Scientist: The target is a DUF1850 domain-containing protein from Bacillota: MKGKTRILACLALPFAIGLLFWWHWAGRTVLRIRDYQTGKIYVEYPAGPGDRLFFGWIHSLEHIHWHEYFHVAPDNSLVLDTISFPAFGAGIPENRGKKTWIDEKGNIYMDQIDQVFPRIDWLNSHYATREIRINDQLLTSGRLLPEHTRLTLIIEKRGYFDGRLEETLCSSGLRRFLPGSRQ

The starting minibinder is: MVVRRLSPEIREFFAERGIDLSDTDDYLVVPASSENLVDAFLENRDNPDYDFSGMYFVNGRWYLIFRRVR

Folding the sequences together gives this model.
Amino acid sequence: MKGKTRILACLALPFAIGLLFWWHWAGRTVLRIRDYQTGKIYVEYPAGPGDRLFFGWIHSLEHIHWHEYFHVAPDNSLVLDTISFPAFGAGIPENRGKKTWIDEKGNIYMDQIDQVFPRIDWLNSHYATREIRINDQLLTSGRLLPEHTRLTLIIEKRGYFDGRLEETLCSSGLRRFLPGSRQ
Amino acid sequence: MVVRRLSPEIREFFAERGIDLSDTDDYLVVPASSENLVDAFLENRDNPDYDFSGMYFVNGRWYLIFRRVR
């Protein structure tokens, strides 16, 4: 009787500790969209491993709607899973996926791309950056972000003073000494 | 929205990010749902007294933060 109780406790305790660490870590990460040059936070949203991201934008060459689907990996990196675009056009990209298919509306899907990004960087356009969603919920769009500004999307742990330092620099007028302020 | 009506939890959330909401006119805080987020932004974007500072999702709600510039 005593030995079975100790065995169950030995298994339950490490499992319970693992669940507590998982719960703690899952609650400490956020999605942030930052100014690449200054580090200023424009968007912050709770996010972590298993979350799905969607980018909808207009490809400038052919003015077509381009969709990119990512997920957050356990190490908080972003994995590109799928690219989707209309089949009607001369500029069909190189197939980077292991599975390709076409839906009933004629959209091409390139699945299982599995390319890993530590962050997503882009030059924001009020026109071309149509929407960014997380788990099918609207996160933001290019119109809510500064035009012609290099932005970075990253999953990171919450920092106690990250925003305070940025806000202090903006308030004190030291912004021109940050990387982006020289331009 | 009147800053003093924000819960202590929300005020601490923003204080951790360098946004001091202690009963001053330094910030305009606009709560929004995902459905009206864009409309709430556009309604407040052009106020010459404030610049957009960021949008934060916390406790199931969006908060648009505008910082006073004059």

Colleague: Every structure and effect we discuss is a computed prediction, not a measurement.

Scientist: The first candidate has methionine in place of binder Glu12, a helix 1 residue with no steady target contact. Is predicted binding increased, decreased or unchanged?

Colleague: About unchanged. Methionine finds no lasting partner either, which probably explains it. The starting sequence remains the working design.

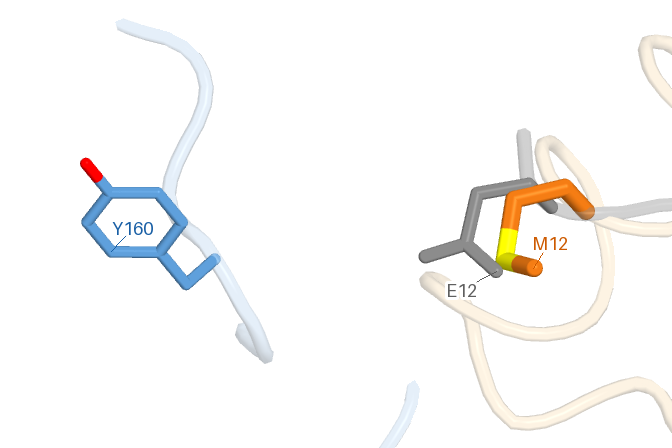
Methionine (orange) in place of binder Glu12 (gray), with target Tyr160 (blue). The close-ups each come from a single predicted structure, whose polar contacts are dashed; the text goes by what most predictions agree on, which may be fewer bonds.

Scientist: Binder Ser53, on strand 2, grazes target Lys40, Ile41 and Glu167. With alanine in its place, would the modelled complex be more or less stable?

Colleague: Less stable. Alanine no longer brushes Glu167, and binder Arg67 comes near the like-charged target Lys40. Losing a hydroxyl among these charged residues may be the cost.

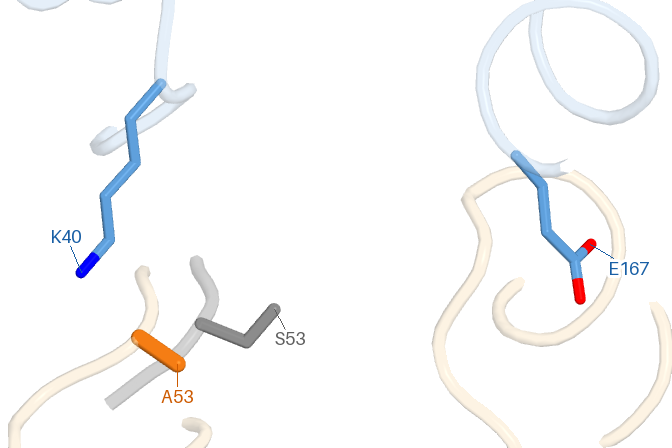
Alanine in place of binder Ser53, with target Lys40 and Glu167.

Scientist: Binder Phe41, on helix 2, rests against target Leu144. By your best estimate, does leucine in its place strengthen, weaken or preserve binding?

Colleague: Weakens it, by this prediction. The binder cannot be placed with confidence, so the new contacts are unknown.

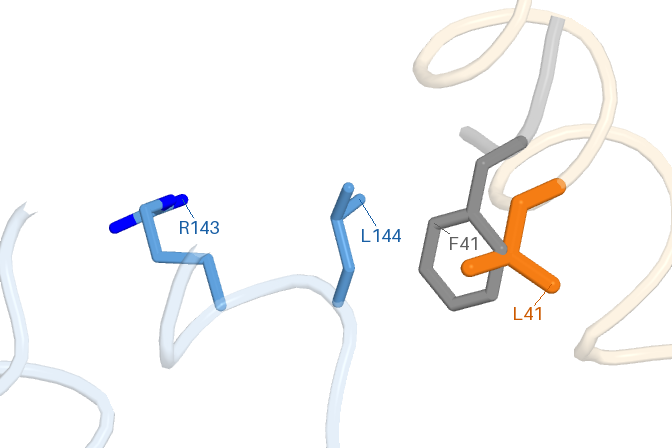
Leucine in place of binder Phe41, with target Arg143 and Leu144.

Scientist: How would you classify isoleucine in place of the same Phe41, against target Leu144?

Colleague: Predicted binding is decreased, again without a reliable pose. Being hydrophobic is apparently not enough here.

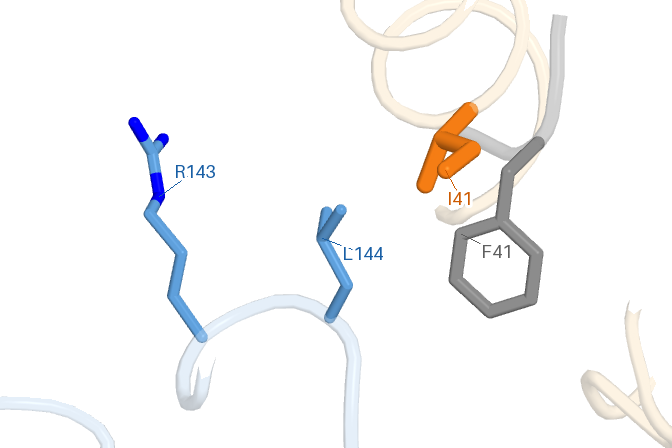
Isoleucine in place of binder Phe41, with target Arg143 and Leu144.

Scientist: Binder Phe52, on strand 2, only skims target Lys40 and Leu144. Would tyrosine in its place make the complex more or less stable?

Colleague: Far less stable, as modelled. The added hydroxyl may be hard to accommodate, but there is no trustworthy pose to check that against.

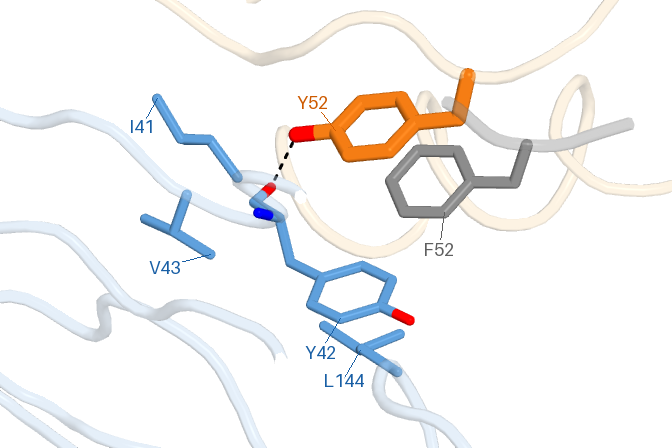
Tyrosine in place of binder Phe52, with target Ile41, Tyr42, Val43 and Leu144.

Scientist: Back at the contact with target Leu144, does tyrosine in place of binder Phe41 strengthen, weaken or preserve binding?

Colleague: It greatly weakens predicted binding and leaves the placement uncertain. Perhaps the rigid ring holds its hydroxyl where it finds no partner.

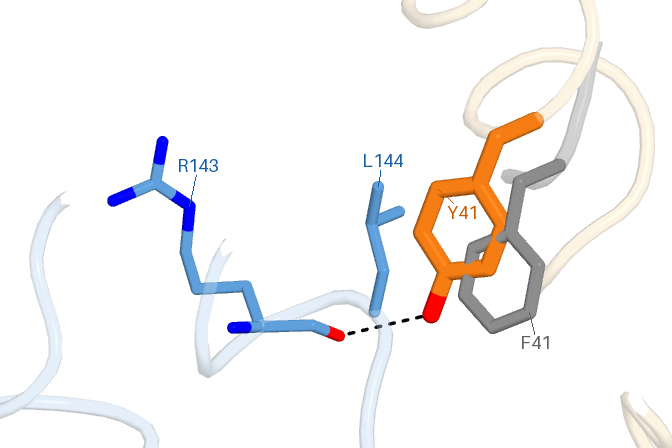
Tyrosine in place of binder Phe41, with target Arg143 and Leu144.

Scientist: And with arginine in place of binder Phe41, beside that same leucine, is binding increased, decreased or unchanged?

Colleague: Increased, in the prediction, and this becomes the working design. Arg41 still lies against target Leu144 and also hydrogen-bonds to its backbone. Binder Leu42 now meets target Arg143 and Leu144, and binder Arg45 bonds to the Arg143 backbone, though binder Met55 leaves target Val43. Arginine's long, flexible stem probably preserves packing while its tip reaches a backbone carbonyl.

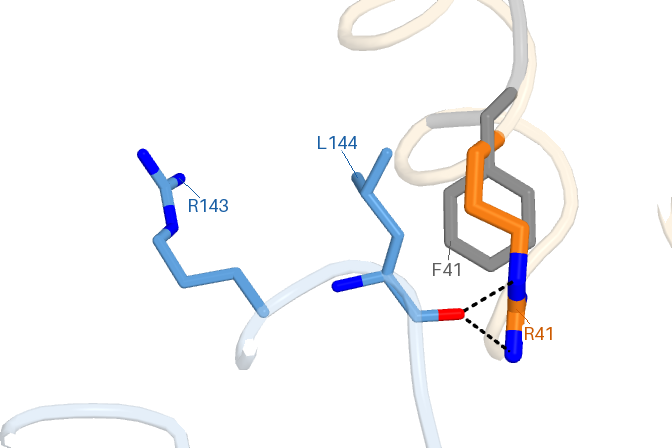
Arginine in place of binder Phe41, with target Arg143 and Leu144.

Scientist: Binder Arg17, on helix 1, lies against target Glu44 in a salt bridge, close to target Arg32 and Arg158. With histidine in its place, is the complex more or less stable?

Colleague: Much less stable, as computed. Histidine holds no steady contact, the binder shifts, and its Leu42 and Arg45 lose target Arg143. Shorter and mostly neutral, histidine probably cannot replace the bridge, which seems to outweigh the nearby repulsion.

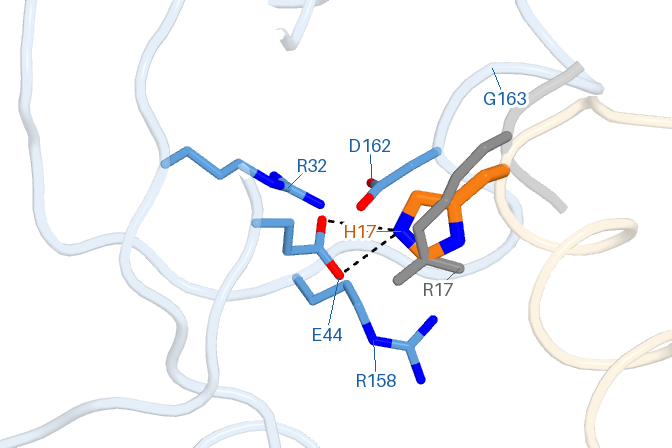
Histidine in place of binder Arg17, with target Arg32, Glu44 and Arg158.

Scientist: Binder Met55, on strand 2, pairs its backbone with target Tyr42 and Glu44 and touches Leu144. What is your estimate for valine in its place?

Colleague: Predicted binding weakens sharply, and no dependable pose emerges. Valine generally suits strands, so the trouble may be that it lacks methionine's reach and flexibility.

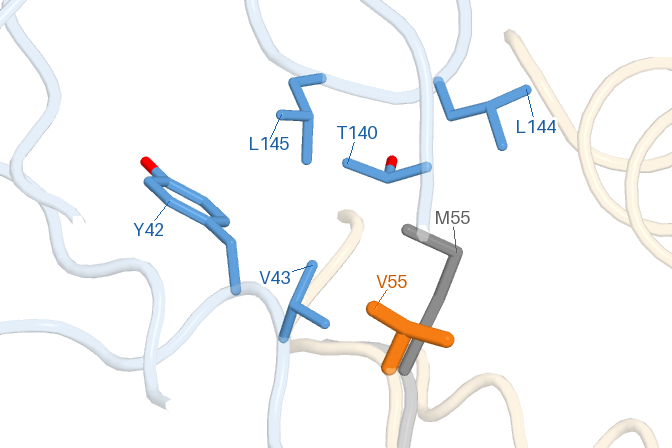
Valine in place of binder Met55, overlaid on the earlier pose, with target Tyr42, Val43 and Leu144.

Scientist: Binder Trp62, on strand 3, covers target Val43, Tyr45 and Leu139. How would you classify methionine in its place?

Colleague: Expected binding is greatly decreased. The arrangement is uncertain, but a slim chain probably cannot cover that hydrophobic patch as the broad indole ring does.

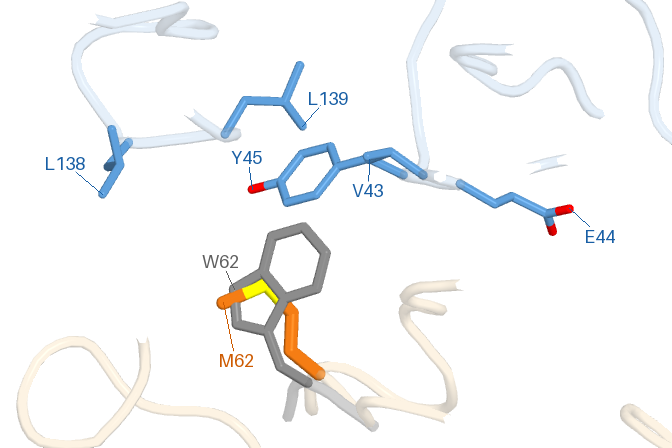
Methionine in place of binder Trp62, overlaid on the earlier pose, with target Val43, Tyr45 and Leu139.

Scientist: Binder Val38, on helix 2, also leans on target Leu144. Would tyrosine in its place leave the complex more or less stable?

Colleague: Less stable, by prediction. Tyrosine keeps Leu144 and adds packing and a hydrogen bond with target Ser141. However, binder Leu42 loses target Arg143 and Leu144, and binder Arg45 loses its bond to the Arg143 backbone. The bulky ring may push its neighbours off the target.

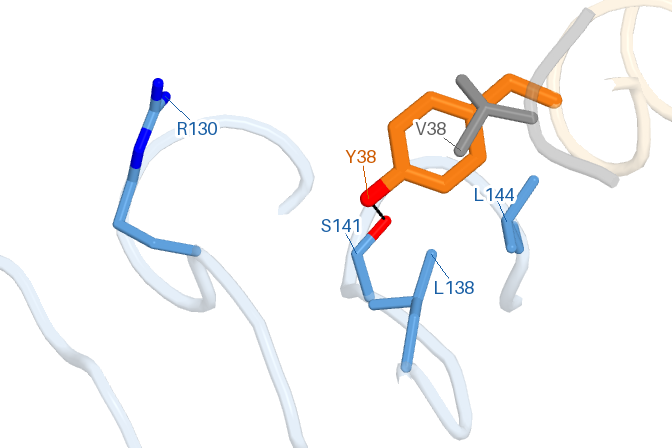
Tyrosine in place of binder Val38, with target Ser141 and Leu144.

Scientist: Binder Leu42, on helix 2, sits against target Arg143 and Leu144. Does isoleucine in its place strengthen, weaken or preserve binding?

Colleague: Weakens it, by the computed estimate. Isoleucine only grazes Arg143, and a new salt bridge from binder Asp51 to target Lys40 apparently does not compensate. Branching nearer the backbone may draw bulk away from the target.

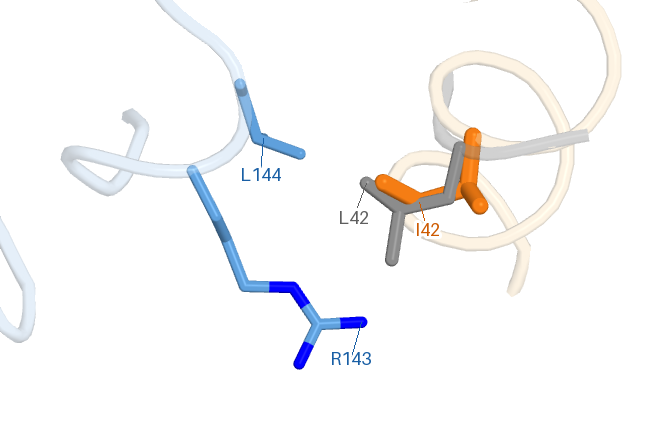
Isoleucine in place of binder Leu42, with target Arg143 and Leu144.

Scientist: With phenylalanine in place of binder Leu42, against those same two residues, is binding increased, decreased or unchanged?

Colleague: Greatly increased, as predicted, so this mutation joins Arg41 in the working design. Phe42 contacts both, and binder Ser53 gains a hydrogen bond to target Lys40. Binder Arg45 loses its bond to target Arg143, and binder Phe52 loses a backbone bond to target Lys40 and contact with Tyr42. The flat ring probably covers the arginine and leucine more fully, though the contacts alone do not explain so large a gain.

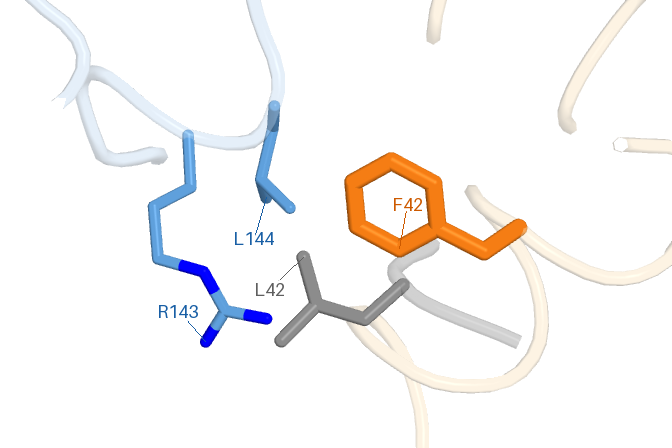
Phenylalanine in place of binder Leu42, with target Arg143 and Leu144.

Scientist: Binder Arg17 still bridges to target Glu44, near Arg32 and Arg158. Would glutamine in its place make the complex more or less stable?

Colleague: Far less stable in the model, with no convincing placement. Glutamine is polar but uncharged, which again suggests the salt bridge matters.

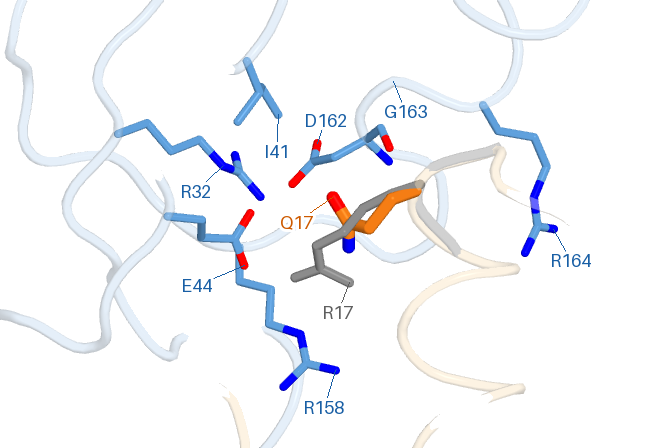
Glutamine in place of binder Arg17, overlaid on the earlier pose, with target Arg32, Glu44 and Arg158.

Scientist: Binder Tyr27, on strand 1, has no lasting contact with the target. Does tryptophan in its place strengthen, weaken or preserve binding?

Colleague: Weakens it, by this prediction. Tryptophan makes no steady contact either, so the interface offers no explanation.

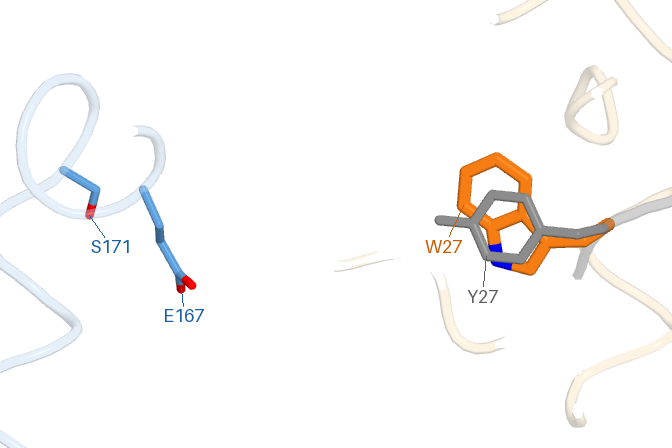
Tryptophan in place of binder Tyr27, with target Glu167 and Ser171.

Scientist: Which candidate is best overall?

Colleague: The one with arginine in place of Phe41 and phenylalanine in place of Leu42. Its interface is confidently modelled, and it is predicted to bind far better than the start: MVVRRLSPEIREFFAERGIDLSDTDDYLVVPASSENLVDARFENRDNPDYDFSGMYFVNGRWYLIFRRVR

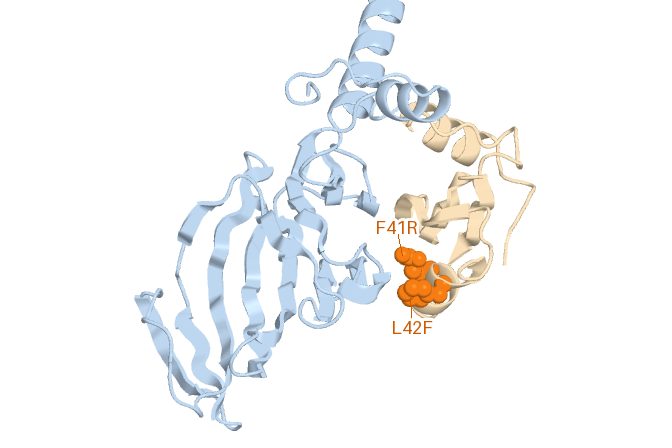
The final complex, with the target pale blue, the binder pale orange, and binder Arg41 and Phe42 as orange spheres.

Scientist: So what does this target want from a binder?

Colleague: The predictions favor a binder strand that pairs with the backbone of target Tyr42 and Glu44, through binder Met55 and Phe57. They also favor a long side chain at binder position 55, a broad aromatic at 62 over target Val43, Tyr45 and Leu139, and a long, positive side chain at 17 for target Glu44.

Around target Arg143 and Leu144, helix 2 does best with compact valine at 38, arginine at 41 to combine packing with a hydrogen bond, and phenylalanine at 42.

The predictions argue against removing the charge at binder position 17, shrinking 55 or 62, tyrosine at 38, 41 or 52, leucine or isoleucine at 41, isoleucine at 42, alanine at 53 and tryptophan at 27.